Engineer: This site mixes exposed aromatic and aliphatic side chains with several glutamates, mostly on helices. How does an antibody cover the greasy parts while accommodating the charges beside them?

The target is a PRD domain-containing protein from Sebaldella, possibly a single domain of it: MEQNFLEDVRQHLGLSEADFSKYTENAAEVEKILEENNVIFTYEFKLVFYSHIVSFCQRLEAKEKLNVTNSGFEEEVSKEAYGISSKIITMLSEKYGTEADDLEIILAAIQIQLALEFQNQ

The starting antibody Fv is: VH: EVQLVQSGAEVKKPGESLKISCKGSGYNFNANIISWVRQMPGKGLEWMGFIDTDISRINYAPSFQGQVTISADKSISTAYLQWSSLKASDTAMYYCARLEPTEIVLIMDSWGQGTLVTVSS VL: DIQMTQSPSSLSASVGDRVTITCRASQSVRRRLAWYQQKPGKAPKLLIYAASILYSGVPSRFSGSGSGTDFTLTISSLQPEDFATYYCQQARKLPYTFGQGTKVEIK

Predicted starting complex, target first:
């Protein structure tokens, strides 16, 4: 069930099974938070979102930050999407011994909000 | 690379039924969202609705609700647009397009070649 | 429904000209605005999404700007292959809606 979707994420990112295997627990913890908050991704949304999450985990491992300004999209993020994203980004950041970065929270929140809007339309 | 291939041109009379198809191909055609777009002769583009094949959710533009049926067969990666009783005003080009989430918005990035439907006495 | 109005409906231009097309929404679509190019007998092609982001493979002479209700597509130096009809499309609210189109003709 989750394994087929995770294999597609791995292939989308071009990662070996060995390199990808260390993110599967992180993905499962993220899925639990999404389920608890009633976020239901269709397949294409899941592929995009979890590809982003794995890339974020790679940045955490490398102690790298995004250098992209995304200020034009902060106003499109609802409190609900921001809150859910904050839980996810904080949980992952703490696993890697760092503080949650507001830009990362906003970027993940945009995708959560897009999915929630699509579900409710 | 995803490709959308539509069924061939149709010449019909008022009152006849019709079902046209949009078949997706490519490794990445899993659980897609397929839109239908009408273009009447010499006119602009009109979004008709979509089907999300993952959750079997259908949305119609209000002017097309009750006028057409959108459906899909996920096992053969095919979406359908169907009329129970064609009118001369249904004469148009009909496109299918994949509606894809990006990290920030939904886009229609892949389009079928179009199906010309001519309805005349 | 959000109505999208393009201006002009058509224009004539020469190769090398700077071309500007505008799109106005009846209510804010924020930055959820796309531009498409369509040549006769062909399906539309996505050029710009999120008001200003160039789709993969689209030449850099195309650019988009705007937010809210007023949007602009610019072709900085018109090429022979750019003679086509251009459509804006809002993607904020269902039903998605297109502008009526702007035909860019040679001359």
């Amino acid at each position: 069930m989750e394994q087929n979707f995770l294999e597609d994420v791995r292939q989308h990112l071009g990662l070996s099974e060995a390199d990808f295997s260390k993110y599967t627990e992180n993905a499962a913890e993220v899925e639990k938070i999404l389920e608890e908050n009633n976020v239901i991704f269709t397949y294409e949304f899941k592929l995009v979102f979890y590809s982003h999450i794995v890339s974020f985990c790679q940045r955490l491992e490398a102690k790298e930050k995004l250098n992209v300004t995304n200020s034009g999209f902060e106003e499109e993020v609802s409190k609900e999407a921001y809150g859910i994203s904050s839980k996810i980004i904080t949980m992952l950041s703490e696993k890697y011994g760092t503080e949650a970065d507001d830009l990362e929270i906003i970027l993940a929140a945009i995708q959560i909000q897009l999915a929630l809007e699509f579900q409710n339309q | 690379e995803v490709q959308l291939v539509q069924s061939g041109a149709e010449v019909k009379k008022p009152g006849e039924s019709l079902k046209i198809s949009c078949k997706g191909s490519g490794y990445n055609f899993n659980a897609n969202i397929i839109s239908w777009v009408r273009q009447m002769p010499g006119k602009g583009l009109e979004w008709m609705g979509f089907i999300d094949t993952d959750i079997s959710r259908i949305n119609y533009a209000p002017s097309f609700q009750g006028q057409v049926t959108i459906s899909a067969d996920k096992s053969i990666s095919t979406a359908y647009l169907q009329w129970s009783s064609l009118k001369a005003s249904d004469t148009a080009m009909y496109y299918c397009a994949r509606l894809e989430p990006t990290e920030i918005v939904l886009i229609m990035d892949s389009w079928g070649q179009g199906t010309l439907v001519t309805v005349s006495s | 429904d959000i109505q999208m109005t393009q201006s002009p409906s058509s224009l004539s231009a020469s190769v090398g000209d700077r071309v500007t097309i505008t799109c106005r929404a009846s209510q804010s679509v924020r930055r959820r605005l796309a531009w498409y190019q369509q040549k006769p007998g062909k399906a539309p092609k996505l050029l710009i999404y999120a008001a200003s982001i160039l789709y993969s493979g689209v030449p850099s002479r195309f650019s988009g700007s705007g937010s809210g209700t007023d949007f602009t597509l610019t072709i900085s130096s018109l090429q022979p292959e750019d003679f086509a009809t251009y459509y804006c499309q809002q993607a904020r609210k269902l039903p998605y809606t297109f502008g009526q189109g702007t035909k860019v003709e040679i001359k």

Analyst: All structures here are computed, and every statement about binding rests on how those modelled interfaces are rated, with nothing measured. Numbering runs sequentially along each chain. H: and L: mark the antibody's heavy and light chains, and residues without a prefix belong to the target.

At the start, CDR-H1 and CDR-H2 meet T42 and Y43, CDR-H3 lies across E44, F45 and L114, and all three heavy loops touch F118. Arginines in CDR-L1 face the region around E76 and E117.

Engineer: What does H:D52G do in CDR-H2?

Analyst: It is predicted to weaken binding. H:D52 rests against T42, and with glycine the complex cannot be placed reliably, so there are no new contacts to compare. Removing the side chain may loosen the loop. The starting design stays as the current lead.

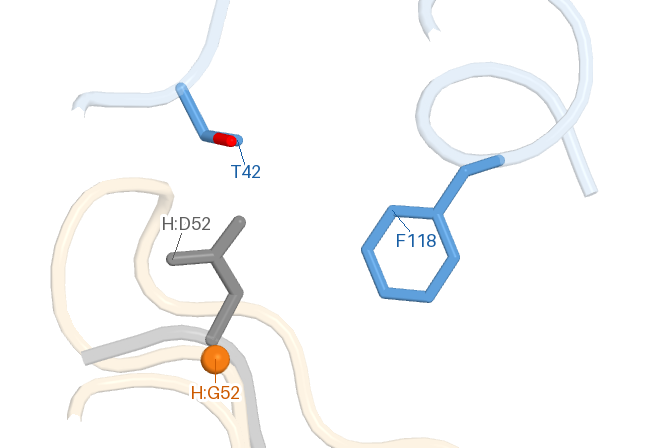
H:D52G is shown with T42 and F118, with the old side chain gray, the new one orange and target residues blue. Throughout, dashed lines are the polar contacts of just the one model drawn; the text goes by what most predictions agree on, which may be fewer bonds.

Engineer: And H:N30M, in CDR-H1?

Analyst: Computed binding is essentially unchanged. Neither asparagine nor methionine keeps a consistent contact with the target, so the added hydrophobic surface apparently has nothing to cover. The edit is not kept.

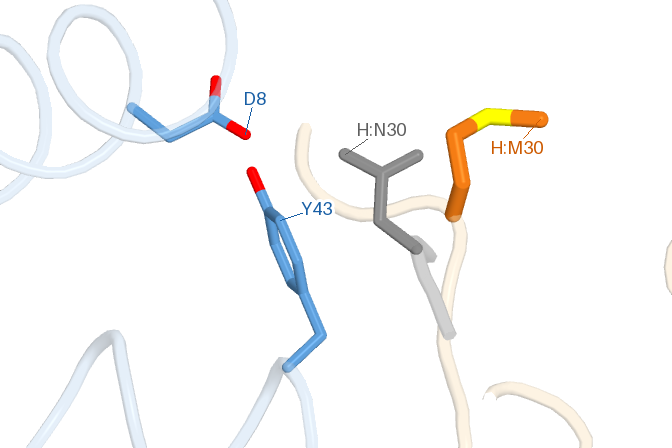
H:N30M is shown with target residues D8 and Y43.

Engineer: What about H:N32G, in the same loop?

Analyst: Computed binding goes up sharply, and this variant becomes the current lead. Asparagine and glycine both just graze E44, so the differences lie elsewhere. H:R98 gains a salt bridge with E44, and the like-charged H:E100 no longer sits close to that glutamate. H:L99 and L:L94 come against F118, while H:D52 leaves T42 and L:R31 leaves G72.

My inference is that removing the side chain lets the neighbouring loops settle differently, giving E44 a positive partner in place of a repulsive neighbour.

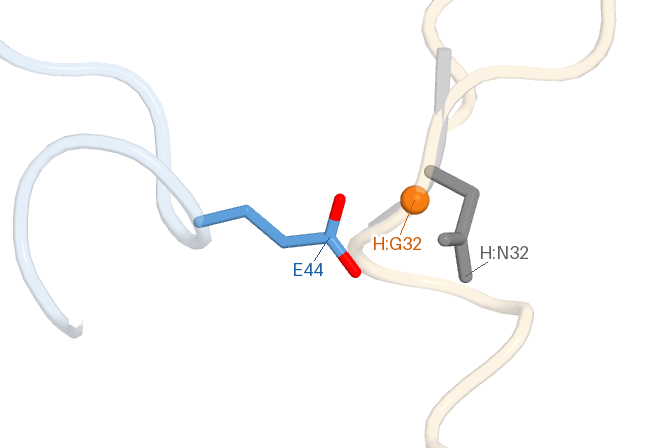
H:N32G is shown with target residue E44.

Engineer: With that glycine in place, how does H:N28Q fare?

Analyst: It is predicted to weaken binding greatly. This CDR-H1 asparagine only brushes D8 and Y43, whereas the longer glutamine leans on Y43. H:D54 gains contact with T42, and L:R31 with G72 and F73, but H:L99 and L:L94 both come off F118. The extra length may shift the antibody, trading coverage of that ring for less useful contacts. We keep asparagine.

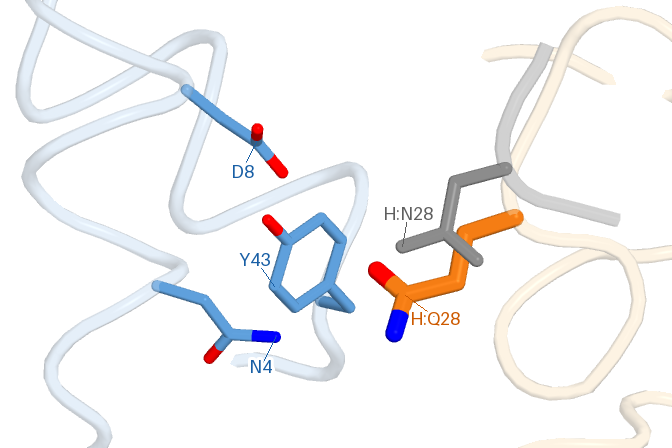
H:N28Q is shown with target residues N4, D8 and Y43.

Engineer: What happens with H:P101S in CDR-H3?

Analyst: Computed binding drops steeply, so proline stays. The proline sits against E44 and F45. Serine keeps both contacts and adds a backbone hydrogen bond to E44, and H:D52 returns to T42, but H:L106 loses L114. Proline restricts the backbone and offers a compact nonpolar ring, and a new hydrogen bond probably cannot replace those properties.

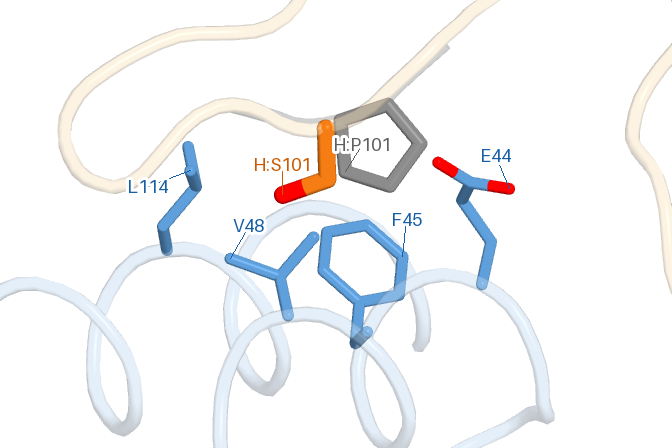
H:P101S is shown with target residues E44, F45, V48 and L114.

Engineer: On the light chain, what does L:R31S do?

Analyst: The prediction is much weaker binding, and the edit is dropped. In the current lead, this CDR-L1 arginine lies against E74, while serine touches F73. L:L94 loses F118, although contacts form between H:D54 and T42, H:R57 and Q121, and L:R32 and E76. A long positive side chain plausibly suits the acidic run from E74 to E76, though no salt bridge from this arginine is modelled.

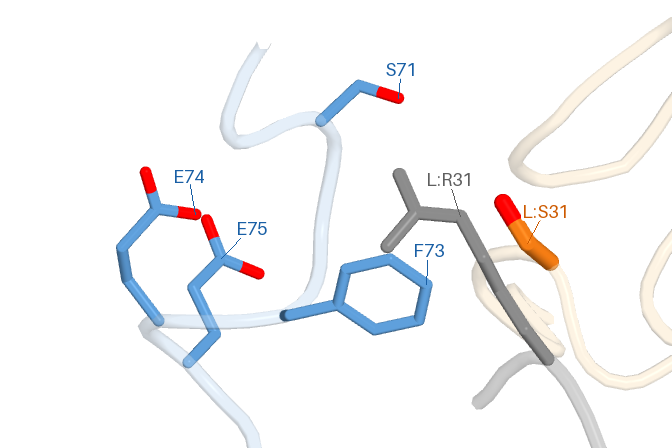
L:R31S is shown with target residues S71, F73, E74 and E75.

Engineer: What about a hydrophobic replacement for the proline, H:P101I?

Analyst: Here too, computed binding falls a long way. Where proline fits against E44 and F45, isoleucine yields no dependable arrangement of the complex. Taken with serine, this suggests that the ring's shape or rigidity matters beyond simple hydrophobicity. The current lead is unchanged.

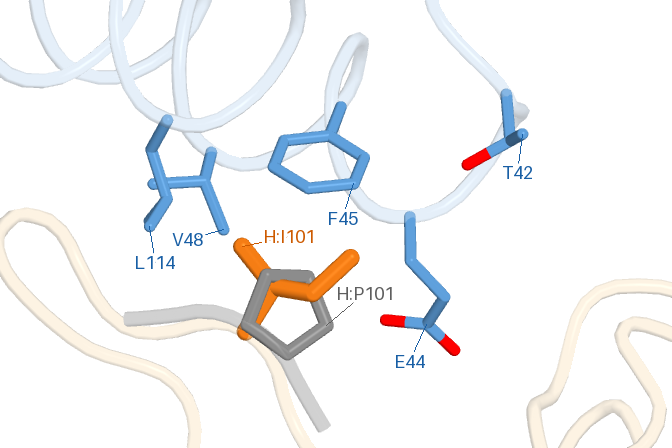
H:P101I is shown with target residues T42, E44, F45, V48 and L114.

Engineer: And isoleucine in CDR-H1, with H:A31I?

Analyst: That is predicted to weaken binding severely, so alanine remains. Alanine touches Y43, and isoleucine reaches both Y43 and E44, while L:R31 picks up F73. The added contacts do not explain the decline by themselves. A branched nonpolar group may crowd this spot or shield the E44 carboxylate from water.

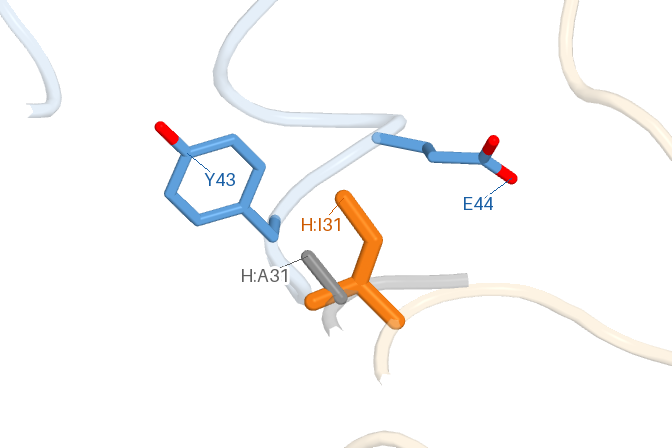
H:A31I is shown with target residues Y43 and E44.

Engineer: How does H:D54E come out in CDR-H2?

Analyst: It is predicted to strengthen binding, and the current lead now carries H:N32G/D54E. Aspartate hydrogen-bonds to the backbone of Y43. Glutamate keeps that bond and also settles against T42 and Y43. The extra methylene probably lets it cover more surface while its carboxylate still reaches the backbone. L:L94 loses F118 here too, so that loss alone is unlikely to explain the earlier declines.

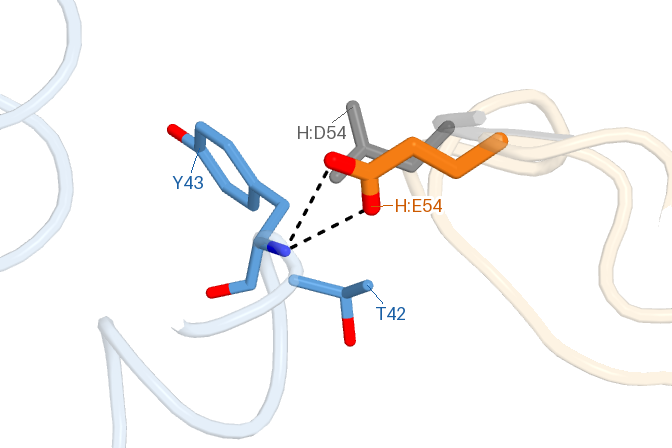
H:D54E is shown with target residues T42 and Y43.

Engineer: What does L:R30Y do in CDR-L1?

Analyst: It leaves computed binding about level. Arginine lies along E75 and forms a salt bridge with it. Tyrosine gives up the charge pair but spreads across E75 and E76, and that contact may compensate. The current lead keeps arginine.

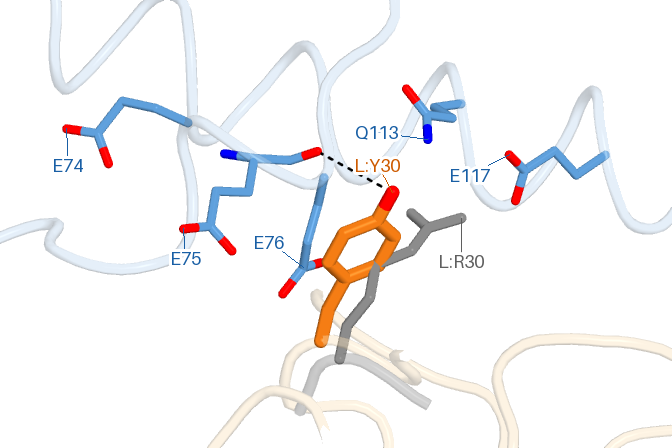
L:R30Y is shown with target residues E74, E75, E76, Q113 and E117.

Engineer: And H:R57K, back in CDR-H2?

Analyst: No real change in binding is predicted. Arginine hydrogen-bonds to the backbones of F118 and Q121 and touches Q119. Lysine bonds to the backbones of Q119 and Q121 and rests on Q121, while L:L94 loses its backbone hydrogen bond to Q121. Either long, positive donor seems able to serve the carbonyls at this helix end. The edit is not adopted.

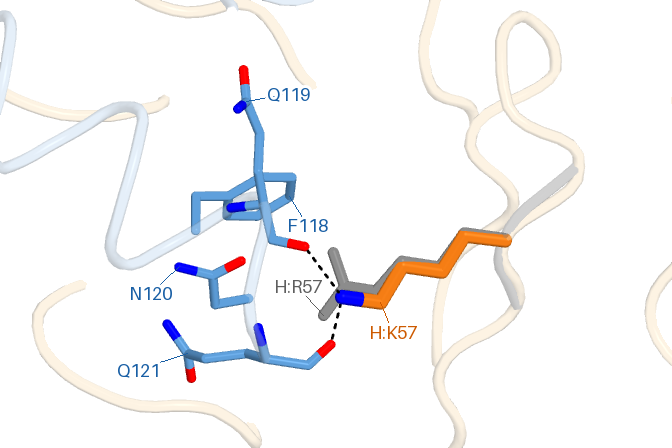
H:R57K is shown with target residues F118, Q119, N120 and Q121.

Engineer: What comes of H:V105G in CDR-H3?

Analyst: Computed binding goes down, and valine stays. Both residues make only glancing contact with L114. With glycine, however, H:E103 no longer rests against the target's H52, and L:L94 loses its backbone hydrogen bond to Q121, though L:R31 gains one to E76. Valine may brace the loop so that its neighbours stay in position.

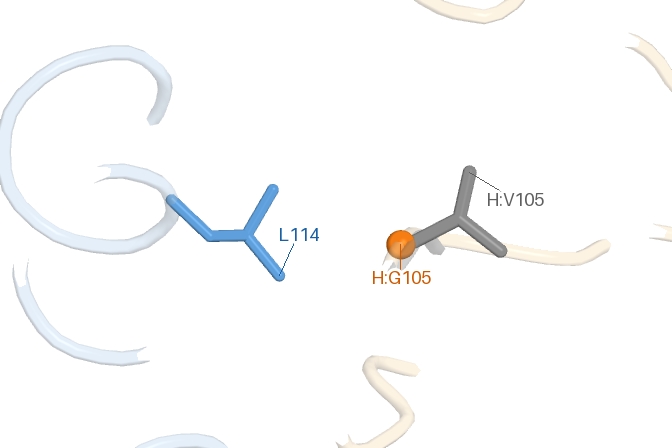
H:V105G is shown with target residue L114.

Engineer: How about L:R32K in CDR-L1?

Analyst: Predicted binding holds roughly steady. Arginine forms a salt bridge with E117, whereas lysine only skims E76 and L114. That particular bridge therefore looks dispensable, at least while the positive charge remains. The current lead stands.

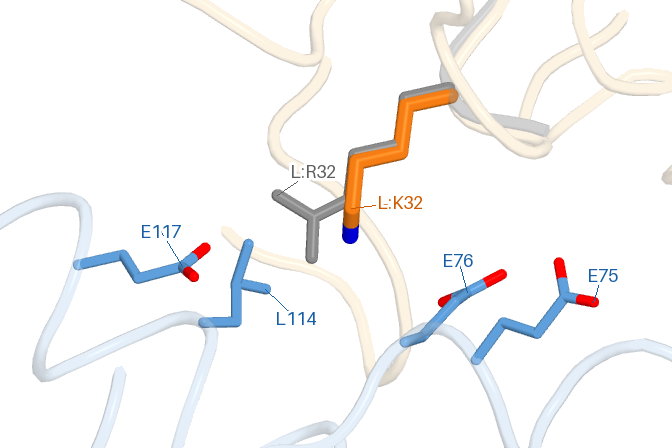
L:R32K is shown with target residues E75, E76, L114 and E117.

Engineer: What does L:Y96P do in CDR-L3?

Analyst: It is predicted to weaken binding drastically and is not carried forward. Tyrosine makes only slight contact with F118, yet with proline the antibody's position on the target becomes uncertain. So small a contact hardly accounts for that. This position typically lies near the junction of the two chains, so proline may distort the loop or remove support for the heavy loops.

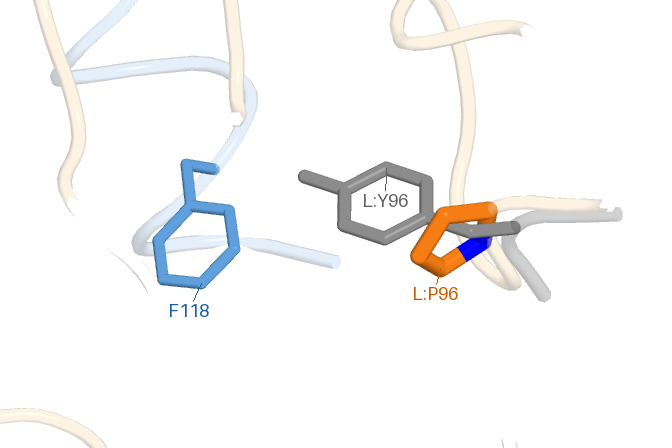
L:Y96P is shown with target residue F118, with the variant laid onto the earlier design's pose.

Engineer: And H:P101R, which puts a positive charge near E44?

Analyst: Computed binding suffers a large fall. Proline's fit against E44 and F45 gives way to a complex with no trustworthy placement. E44 already has H:R98 as a partner, and a small polar, a branched nonpolar and a long charged replacement all do badly, which points to the proline ring itself.

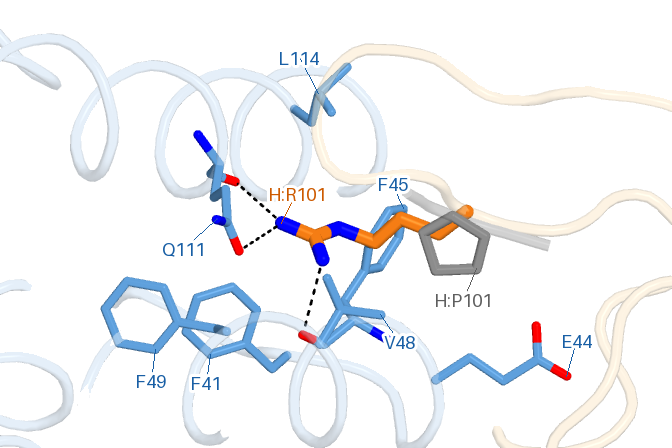
H:P101R is shown with target residues F41, E44, F45, V48, F49, Q111 and L114.

Engineer: Which design comes out best overall?

Analyst: The one carrying H:N32G/D54E. It is predicted to bind far more strongly than the start, and its interface is modelled with confidence.

Its sequence is: VH: EVQLVQSGAEVKKPGESLKISCKGSGYNFNAGIISWVRQMPGKGLEWMGFIDTEISRINYAPSFQGQVTISADKSISTAYLQWSSLKASDTAMYYCARLEPTEIVLIMDSWGQGTLVTVSS VL: DIQMTQSPSSLSASVGDRVTITCRASQSVRRRLAWYQQKPGKAPKLLIYAASILYSGVPSRFSGSGSGTDFTLTISSLQPEDFATYYCQQARKLPYTFGQGTKVEIK

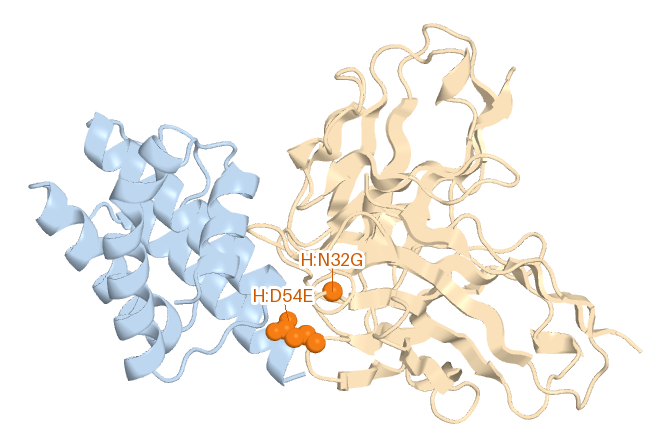
The whole final complex is shown with the target pale blue, the binder pale orange and side chains that differ from the start as orange spheres.

Engineer: So what does this target want from a binder?

Analyst: The predictions favor a nonpolar core, with H:I33, H:F50, H:L99 and H:L106 around F118, H:L106 also covering F45 and L114, and H:P101 against E44 and F45. Only the proline among these is probed by edits. Nearby, they favor small residues at H:31 and H:32, with H:R98 pairing with E44. Glutamate at H:54 covers T42 and Y43 while bonding to the backbone, and H:E103 hydrogen-bonds to the target's H52.

The edges are more tolerant. Arginine or lysine serves at H:57 and L:32, and arginine or tyrosine at L:30, though serine is a poor substitute for L:R31.

The predictions argue against replacing H:P101, enlarging H:N28 or H:A31, cutting H:D52 or H:V105 down to glycine, and putting proline in place of L:Y96. Several of these residues hardly touch the target, so a small contact is no assurance that a position is free to change.